# Mutating an antibody against phosphopantetheine adenylyltransferase

The target is phosphopantetheine adenylyltransferase from Staphylococcus aureus, an enzyme of coenzyme A biosynthesis.

Target sequence: MEHTIAVIPGSFDPITYGHLDIIERSTDRFDEIHVCVLKNSKKEGTFSLEERMDLIEQSVKHLPNVKVHQFSGLLVDYCEQVGAKTIIRGLRAVSDFEYELRLTSMNKKLNNEIETLYMNV

Starting antibody Fv: VH: EVQLVESGGSVVQPGRALRLSCAASGITLSKNEMYWVRQAPGKGLEWLGYIFNLSDRAYYADSVKGRFTISRDNSKNTLYLQMNSLRIEDTAVYYCAKAGPPKSRESGTLDVWGQGTTVTVSS VL: QSVLTQPRSVSGSPGQSVTISCTGTSSYLGKGARLSWYQQHPGKAPKFMIYDVSKRASGVPDRFSGSKSGNTASLIISGLQAEDEADYYCSSGHGSNEIVFGGGTQLTVL

Predicted starting complex, target first:
């Protein structure tokens, strides 16, 4: 059986129960989950990158198939490098839909082997 | 084909520092997750930490966090363990190990090990 | 004390079967956990034997098998041979990128 990997990207500034809900609901659907913090965001955060990483790590310690990493550059390149074929994002509000659709379409054009799944928050 | 050779083990006094090396052949370190594991005399295996192949971020066991540093030099295909503030309980054989291939169910396992290098901390 | 509990020692006679257990909490052995087993002869480095609970590493004889039920994993060695006398360690991942080893089991072949 193929080893299935999904990536859950975000700023996680900080991780919330909404984020954790998506992470936990994903653990049964994939062999491995990468929770990935965007390293070079132009948006200044409330917490430093190391603080955000630590909070995520503490929040997911109970999940044996979750790894916590950081990335820079294109998300689809990270996915290719680690062998992930699925990106999982939360969709909370209708106002986010057009942005998310554009992002998903761009990622699909960059690498058509990678799919984005949206979960209701 | 894949070989890992540790070196740098010696006898040192408490409080001193020591750097261990793990020379790799048959693989490219920057494409593999690498681990350090130690074994005190007569004791079991203890995971010390690892370095993720897509970054310089390393992860450490609580027992060594703050005292040990894992790094690599991709141009020399060599993994390092810098050990500071050594204690008598750090006496052990130190192994480097390679994770199983990414994109497989062997990932997260330690599929290739070096032969180990011995560190003895005594006054 | 390891968070993965193994018996200190087990023994068996040539040709018999032995089972080595590995028990932990759901954080280490629950759903989604991928458990592995390592063999170590005296003075040697550990050897990778079993991954993903039950799959044999390349070159490992089929008399070695693995299973998991609930929060207990088992390494089963059938047709026991003198060369199987060694220490055996289970290992599992833990969230936040950590791994752990069991305390180890000394197998004696009598």
């Amino acid at each position: 059986m193929e080893h299935t990997i999904a990536v859950i990207p975000g700023s996680f500034d900080p991780i919330t129960y909404g984020h954790l809900d998506i992470i936990e609901r994903s653990t049964d659907r994939f062999d491995e989950i990468h929770v990935c913090v965007l390293k070079n965001s132009k948006k200044e955060g409330t917490f430093s990158l190391e603080e955000r990483m630590d909070l995520i790590e503490q929040s997911v310690k109970h999940l044996p198939n979750v790894k916590v990493h950081q990335f820079s550059g294109l998300l689809v390149d990270y996915c290719e490098q680690v062998g992930a074929k699925t990106i999982i994002r939360g969709l909370r509000a209708v106002s986010d839909f057009e942005y998310e659709l554009r992002l998903t379409s761009m990622n699909k054009k960059l690498n058509n082997e990678i799919e984005t799944l949206y979960m209701n928050v | 084909e894949v070989q890992l050779v540790e070196s740098g083990g010696s006898v040192v006094q408490p409080g001193r520092a020591l750097r261990l090396s793990c020379a790799a052949s048959g693989i490219t370190l920057s494409k593999n997750e690498m681990y350090w594991v130690r074994q005190a005399p007569g004791k079991g295996l203890e995971w010390l930490g690892y370095i993720f192949n897509l970054s310089d971020r390393a992860y450490y066991a609580d027992s060594v966090k703050g005292r040990f540093t894992i790094s690599r030099d991709n141009s020399k295909n060599t993994l390092y363990l810098q050990m500071n503030s050594l204690r008598i309980e750090d006496t052990a054989v130190y192994y480097c190990a390679k994770a199983g291939p990414p994109k497989s169910r062997e990932s997260g396992t330690l599929d290739v090990w070096g032969q180990g290098t011995t560190v003895t901390v005594s006054s | 004390q390891s968070v993965l509990t193994q018996p200190r020692s087990v023994s068996g006679s040539p040709g018999q079967s032995v089972t080595i257990s590995c028990t932990g909490t759901s954080s280490y052995l629950g759903k989604g956990a991928r458990l592995s087993w390592y063999q170590q002869h005296p003075g040697k480095a550990p050897k990778f034997m079993i991954y993903d609970v039950s799959k044999r590493a390349s070159g490992v004889p089929d008399r070695f098998s693995g299973s998991k039920s609930g929060n207990t994993a088992s390494l089963i060695i059938s047709g026991l041979q003198a060369e199987d006398e060694a220490d055996y360690y289970c290992s599992s991942g833990h969230g936040s990128n950590e791994i752990v080893f069991g305390g180890g089991t000394q197998l004696t072949v009598l």

The site centres on a target strand running from Val66 to Gln70. Around it lie a helix bearing Met53 and the acidic Glu50, Asp54 and Glu57, another bearing Tyr78, Gln81 and Val82, a loop from Lys61 to Asn65, and a patch containing His3, Asp28, Asp31 and Glu32. The antibody's CDR-H2 loop spans the strand and both helices, CDR-H3 reaches Val82 and the His3 patch, and the light-chain loops meet that patch, the loop and the strand.

All structures and binding effects here come from a prediction model, not from laboratory tests. Residues are numbered sequentially along each chain, rather than by an antibody scheme. Each trial mutates the best design so far, called the parent, and is compared with it.

## 1. Tryptophans in CDR-H1 and CDR-H2

With heavy-chain p.Glu33Trp + p.Phe52Trp, predicted binding is much weaker. In the parent, heavy-chain Glu33 forms a salt bridge with target Lys67, and heavy-chain Phe52 rests against target His69 and Tyr78. The mutant cannot be placed reliably on the target, so its contacts are unknown. Two bulky indole rings may crowd the site, but neither can be blamed individually. The parent is retained.

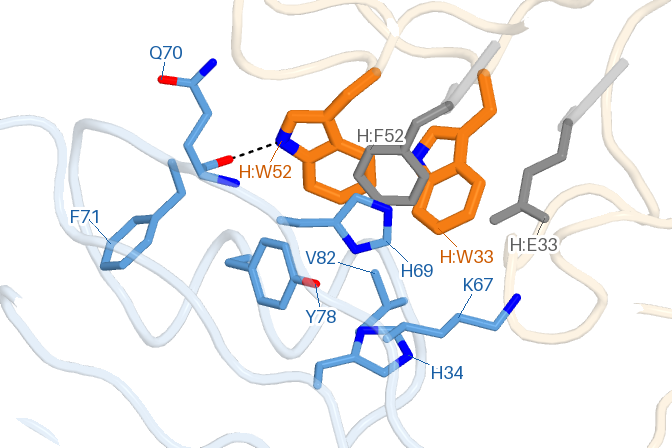
Heavy-chain p.Glu33Trp + p.Phe52Trp near target Lys67, His69 and Tyr78, with old side chains in gray, new ones in orange and target residues in blue. Each close-up shows one of several predicted models, with close polar atoms joined by dashes; a bond that most other predictions lack is treated as absent in the text.

## 2. An acid in CDR-H2

Heavy-chain p.Ser55Asp leaves predicted affinity about the same. The serine has no stable contact with the target, whereas the aspartate reaches target Gln70. A carboxylate is compatible with a glutamine amide, but the added contact brings no clear benefit, and the mutation is not kept.

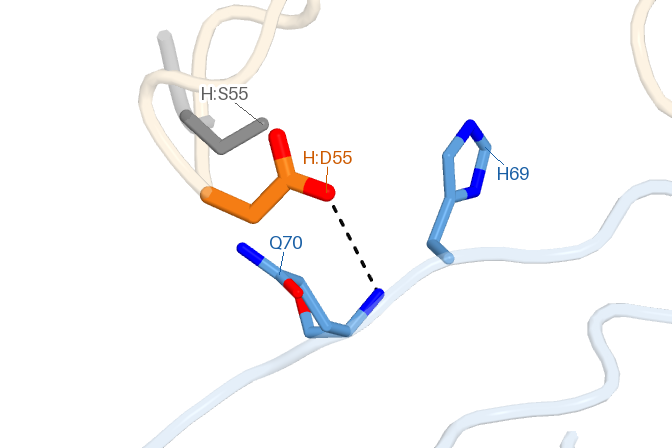
Heavy-chain p.Ser55Asp beside target His69 and Gln70.

## 3. Larger side chains in CDR-H2 and CDR-L3

The combination of heavy-chain p.Phe52Trp + light-chain p.Gly95Ser scores below the parent. The tryptophan keeps the phenylalanine's contacts with target His69 and Tyr78 and extends to Val82. Light-chain Gly95 makes a backbone-to-backbone hydrogen bond with target Lys61; the serine bonds to the backbone of target Val60 and Lys61 and presses against Val60 and Val66. Nearby, light-chain Asn97 loses its packing against target Lys67.

Extra contacts evidently need not improve a design, since making room for them can disturb neighbours. Both mutations are dropped.

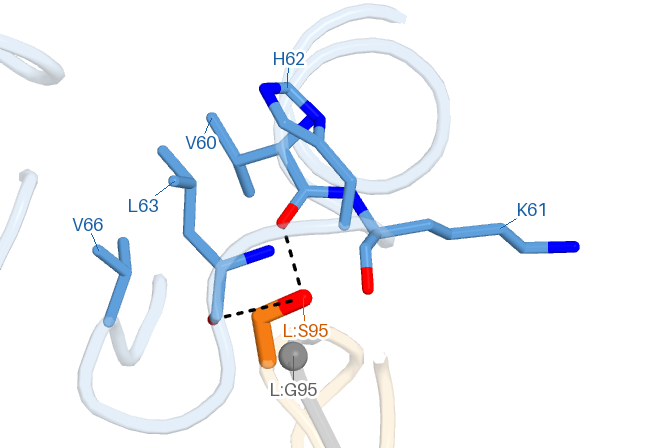
Light-chain p.Gly95Ser with target Val60, Lys61 and Val66.

## 4. The CDR-L3 serine alone

Light-chain p.Gly95Ser by itself has a negative predicted effect. The model finds no dependable arrangement of the complex, so we cannot say what replaces the glycine's bond to target Lys61. Glycine takes little space and adopts backbone angles that other residues find costly, and either property may matter here. The serine could account for the previous result, which leaves the effect of heavy-chain Trp52 unresolved. The glycine stays.

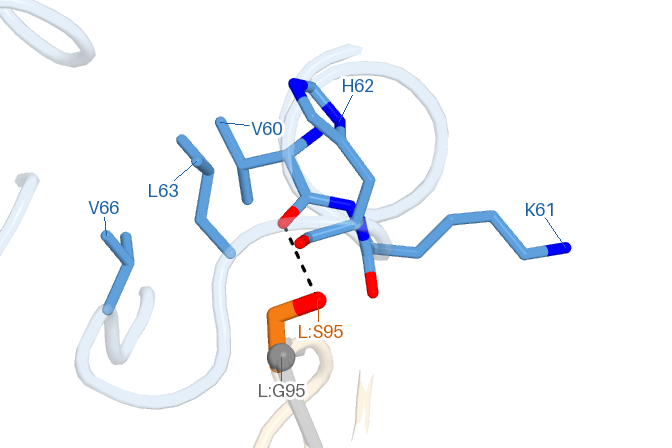
Light-chain p.Gly95Ser near the target stretch from Val60 to Leu63 and Val66.

## 5. An aromatic ring in CDR-H2

Predicted binding is stronger with heavy-chain p.Asn53Phe. The asparagine makes no consistent target contact, while the phenylalanine lies against target Gln81 and Val82. Covering the valine and the nonpolar part of the glutamine is a plausible source of the gain.

The design improves despite losing the salt bridge from heavy-chain Glu33 to target Lys67 and the bond from light-chain Gly95 to target Lys61, so neither interaction appears essential. This mutant becomes the parent.

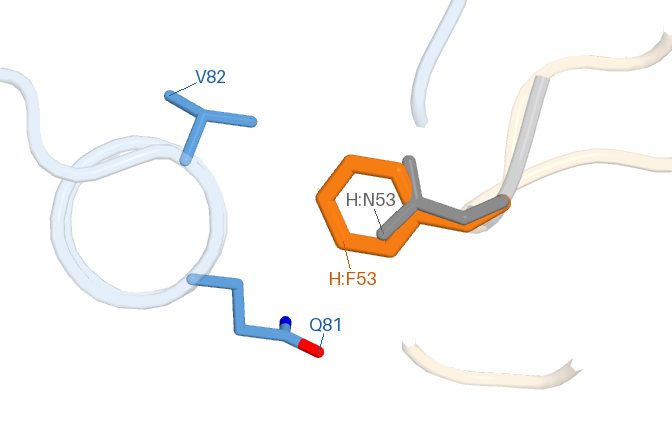
Heavy-chain p.Asn53Phe next to target Gln81 and Val82.

## 6. Replacing a CDR-H3 proline

Heavy-chain p.Pro101Asp increases predicted affinity. Neither the proline nor the aspartate holds a contact with the target, but further along the loop heavy-chain Ser107 gains a hydrogen bond to target Lys67. Proline restricts the backbone, so replacing it may let CDR-H3 settle differently, although the added charge could also contribute. The mutation is carried forward.

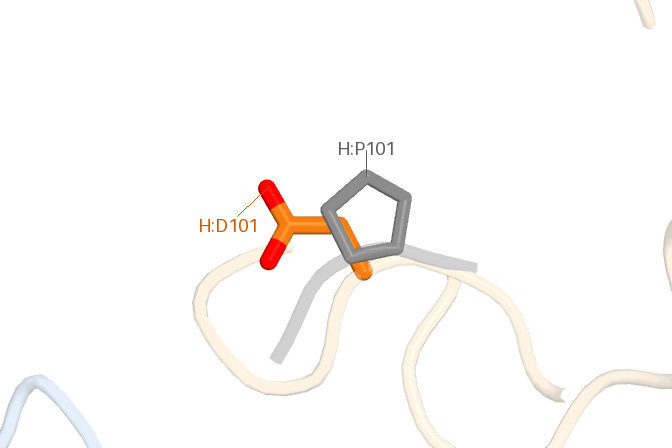
Heavy-chain p.Pro101Asp, with no target residue close enough to be drawn.

## 7. Valine in CDR-H2, asparagine in CDR-H3

Heavy-chain p.Ser55Val + p.Lys103Asn makes the antibody far less likely to bind, by the model. The valine touches target Gln70, which the serine does not. Heavy-chain Lys103 lies across target Val82 and Gly83 and hydrogen-bonds to the backbone of Glu80, whereas the shorter asparagine only bonds to the Gly83 backbone. Heavy-chain Ser107 also loses its bonds to target Glu32 and Lys67.

Lysine's long hydrocarbon stem provides packing that asparagine cannot match. That is a plausible explanation, though the valine is not tested separately. Neither mutation is kept.

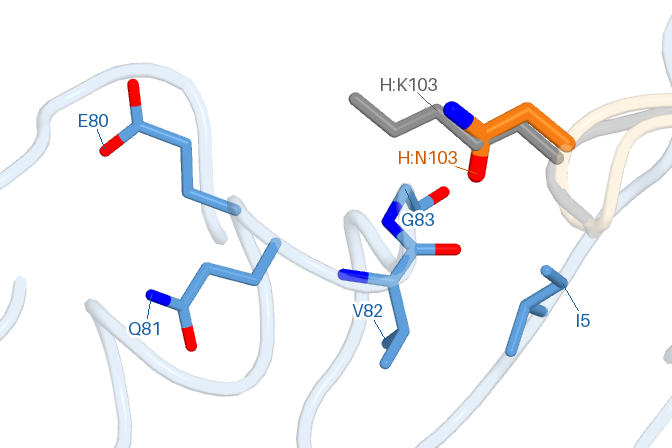
Heavy-chain p.Lys103Asn near target Glu80, Val82 and Gly83.

## 8. Lysine in CDR-H3, leucine in CDR-L3

For heavy-chain p.Arg105Lys + light-chain p.Asn97Leu, the predicted effect is strongly negative. In the parent, the arginine leans on target His3 and pairs with Asp31, while the asparagine touches target Lys67 and hydrogen-bonds to the Val68 backbone. The mutant's position is too uncertain to read contacts from.

Lysine preserves the charge but lacks arginine's flat guanidinium group, and a leucine side chain cannot hydrogen-bond. Either loss could matter, and the parent stands.

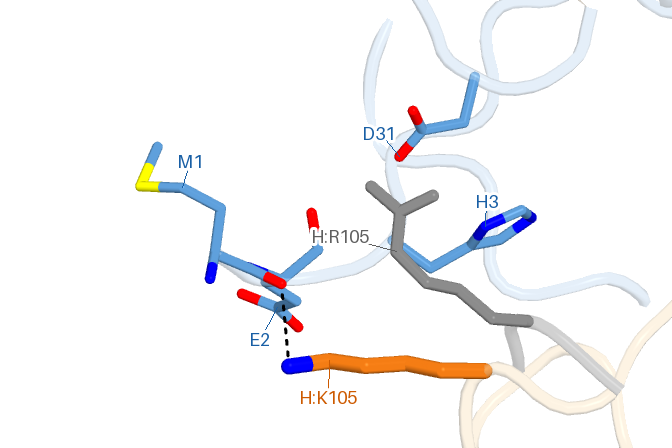
Heavy-chain p.Arg105Lys near target His3 and Asp31.

## 9. Three mutations along CDR-H2

Heavy-chain p.Phe53Tyr + p.Ser55Asp + p.Arg57Tyr scores above the parent. Heavy-chain Phe53 only grazes target Gln81 and Val82 in this parent, and the tyrosine, with its added hydroxyl, hydrogen-bonds to the Gln81 backbone. Heavy-chain Asp55 brushes target Gln70, where the serine has no stable contact. Heavy-chain Tyr57 keeps the arginine's packing against target Met53 and Gln70 but gives up salt bridges to Glu50, Asp54 and Glu57.

Elsewhere, heavy-chain Tyr59 gains contact with target Met53, while heavy-chain Phe52 loses target Tyr78 and heavy-chain Lys103 loses its bond to target Glu80.

Exposed salt bridges compete with water, so aromatic packing around the methionine may be worth more. The aspartate alone was neutral in trial 2, which points toward the tyrosines without isolating either. All three mutations enter the parent.

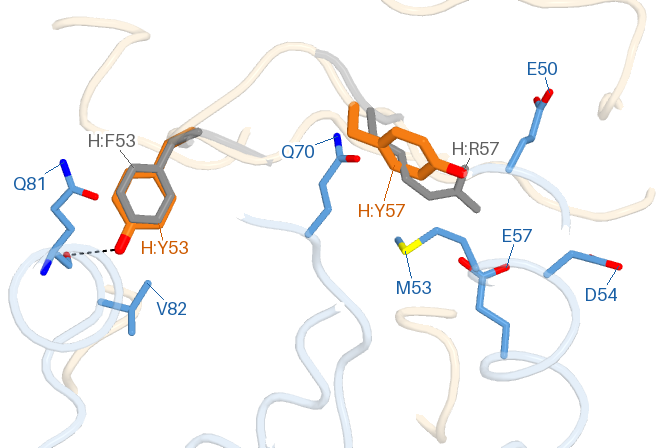
Heavy-chain p.Arg57Tyr + p.Phe53Tyr with target Glu50, Met53, Asp54, Glu57, Gln70, Gln81 and Val82.

## 10. Arginine at CDR-H3 position 104

Predicted affinity decreases sharply with heavy-chain p.Ser104Arg. The serine skims target His3, and the arginine finds no lasting partner. Heavy-chain Lys103 loses its packing on target Val82. Target His69 loses its hydrogen bond with heavy-chain Tyr59 and bonds instead to heavy-chain Tyr50 and light-chain Asn97.

These scattered changes suggest that the larger side chain disturbs the loop and shifts the interface. The serine is retained.

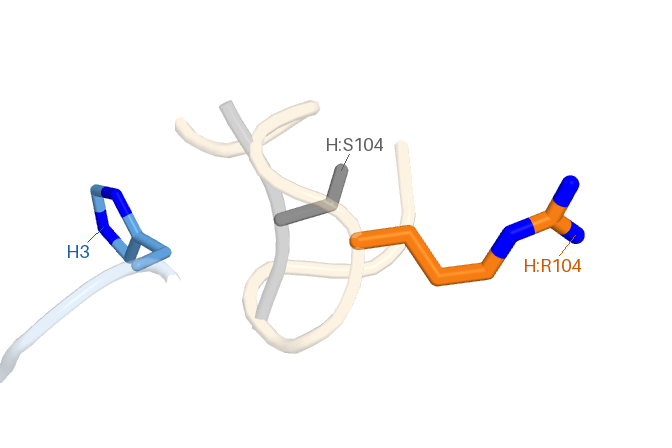
Heavy-chain p.Ser104Arg near target His3.

## 11. Charge changes in CDR-H3 and CDR-L1

Heavy-chain p.Arg105Asn + light-chain p.Gly30Asp + light-chain p.Arg34Asn gives much weaker predicted binding. Heavy-chain Arg105 contacts target Met1 and His3 and forms a salt bridge with Asp31; its replacement only hydrogen-bonds to His3. Light-chain Arg34 touches target His3 and pairs with Glu32, and light-chain Gly30 grazes target Pro64, but neither replacement holds a contact. Light-chain Lys31 also leaves target Asp28.

Removing two positive charges and adding a negative one probably suits this acidic patch poorly, although the individual costs cannot be separated. The parent is unchanged.

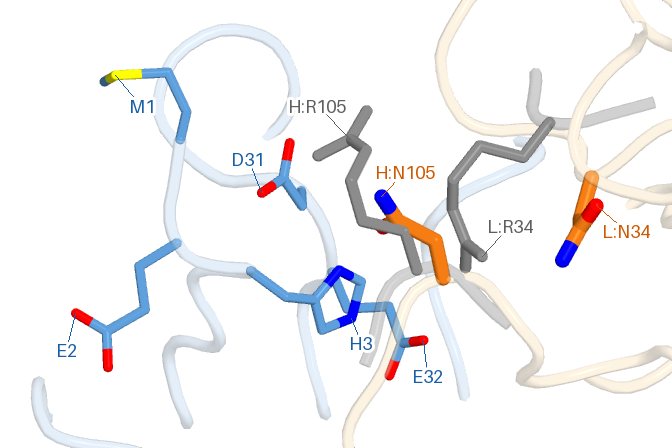
Heavy-chain p.Arg105Asn + light-chain p.Arg34Asn near target His3, Asp31 and Glu32.

## 12. Tyrosine in CDR-H1, valine in CDR-H2

With heavy-chain p.Asn32Tyr + p.Leu54Val, the antibody is more likely to bind, by the model. Heavy-chain position 32 has no stable target contact before or after, and the valine touches target Tyr78 and Gln81 just as the leucine does. Heavy-chain Tyr53 gains packing against target Val82, while heavy-chain Ser107 and light-chain Asn97 lose their contacts with target Lys67.

The smaller valine might let its neighbour settle closer, or the new tyrosine might support the loops. The contacts do not decide between these ideas. Both mutations are carried forward.

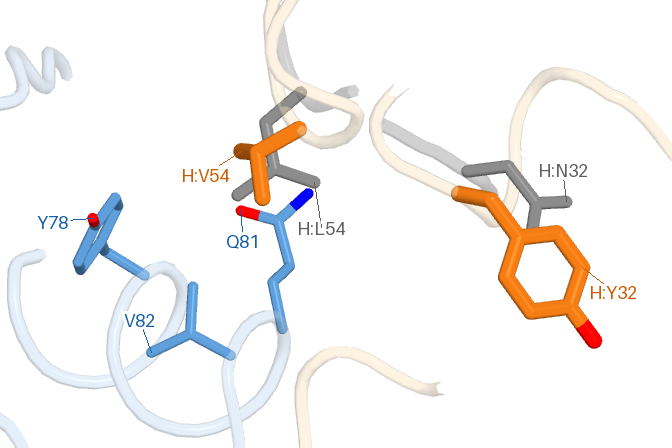
Heavy-chain p.Leu54Val + p.Asn32Tyr with target Tyr78, Gln81 and Val82.

## 13. A hydroxyl at CDR-H2 position 52

The predicted effect of heavy-chain p.Phe52Tyr is roughly neutral. Both rings rest against target His69, but the tyrosine hydrogen-bonds to target Tyr78 where the phenylalanine packs against it. The exchange appears to be even, perhaps because the hydroxyl must give up bonds to water. The parent keeps phenylalanine.

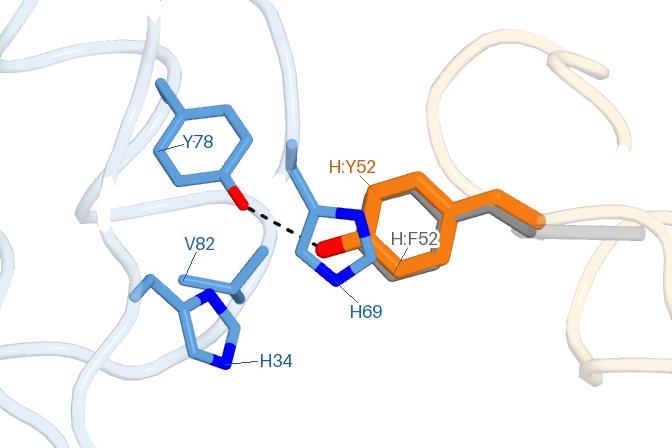
Heavy-chain p.Phe52Tyr near target His69 and Tyr78.

## 14. A methyl group in CDR-L1

Light-chain p.Ser27Thr scores about level with the parent. The serine lightly touches target Lys61, His62 and Pro64, whereas the threonine settles against His62. Light-chain Asn97 regains contact with target Lys67. This position seems to tolerate either small polar residue, and the mutation is not adopted.

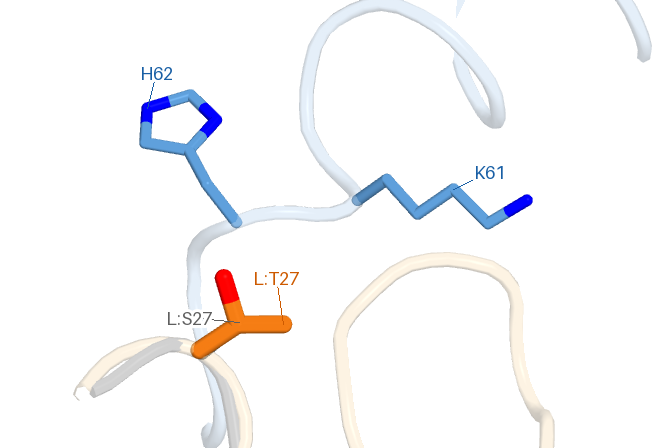
Light-chain p.Ser27Thr beside target Lys61 and His62.

## 15. Tyrosine at CDR-H3 position 104

Heavy-chain p.Ser104Tyr decreases predicted affinity. Like the serine, the ring only skims target His3. Meanwhile heavy-chain Tyr53 loses its bond to target Gln81, heavy-chain Lys103 leaves target Val82, and heavy-chain Arg105 leaves target His3. Light-chain Arg34 also comes near the like-charged target Lys67.

Both arginine and tyrosine here cost the Val82 contact of the neighbouring lysine, suggesting that bulk, rather than charge alone, is the problem. The mutation is dropped.

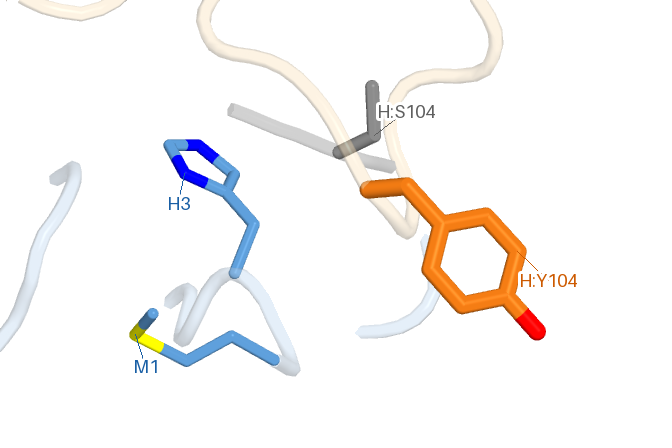
Heavy-chain p.Ser104Tyr near target Met1 and His3.

## The resulting antibody

The best design comes from trial 12. It differs from the start by heavy-chain p.Asn32Tyr + p.Asn53Tyr + p.Leu54Val + p.Ser55Asp + p.Arg57Tyr + p.Pro101Asp. Its predicted binding is much stronger than the starting antibody's, and the model is confident about its interface.

Final sequence: VH: EVQLVESGGSVVQPGRALRLSCAASGITLSKYEMYWVRQAPGKGLEWLGYIFYVDDYAYYADSVKGRFTISRDNSKNTLYLQMNSLRIEDTAVYYCAKAGDPKSRESGTLDVWGQGTTVTVSS VL: QSVLTQPRSVSGSPGQSVTISCTGTSSYLGKGARLSWYQQHPGKAPKFMIYDVSKRASGVPDRFSGSKSGNTASLIISGLQAEDEADYYCSSGHGSNEIVFGGGTQLTVL

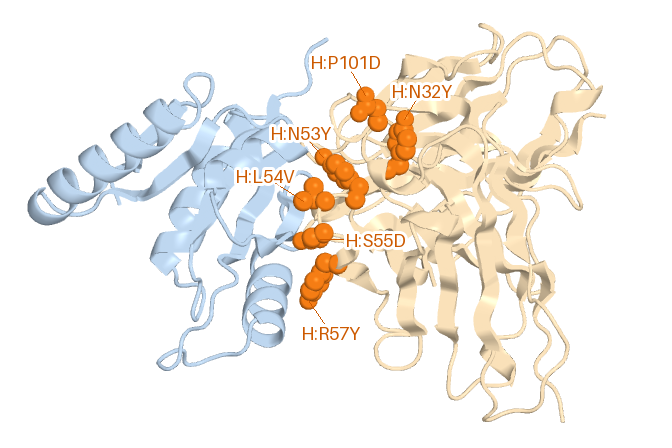
The whole final complex, with the target in pale blue, the binder in pale orange and side chains that differ from the start as orange spheres.

## What this target wants from a binder

The predictions favor an aromatic-rich CDR-H2. Heavy-chain position 52 takes phenylalanine or tyrosine against target His69 and Tyr78, and position 53 benefits from a ring at target Gln81 and Val82. Beside them, heavy-chain Val54 covers target Tyr78 and Gln81, and Asp55 bonds to target Gln70. Heavy-chain Tyr57 and Tyr59 flank target Met53, with Tyr59 also bonding to target Val68 and His69. Salt bridges to the acidic helix appear dispensable.

Elsewhere, the favored designs keep long, positive side chains: heavy-chain Lys103 across target Val82 and Gly83, heavy-chain Arg105 at target Asp31, light-chain Arg34 at target Glu32, and light-chain Lys31 at target Asp28. Light-chain Gly95, Ser96 and Asn97 hydrogen-bond to the target backbone at Leu63, Val66 and Val68. Away from direct contact, aspartate is preferred to proline at heavy-chain position 101.

The predictions most clearly disfavor bulk at heavy-chain position 104 and serine at light-chain position 95. They also argue against paired tryptophans at heavy-chain positions 33 and 52, and against replacing heavy-chain Lys103, heavy-chain Arg105, light-chain Arg34 or light-chain Asn97, though that evidence comes only from combined mutations.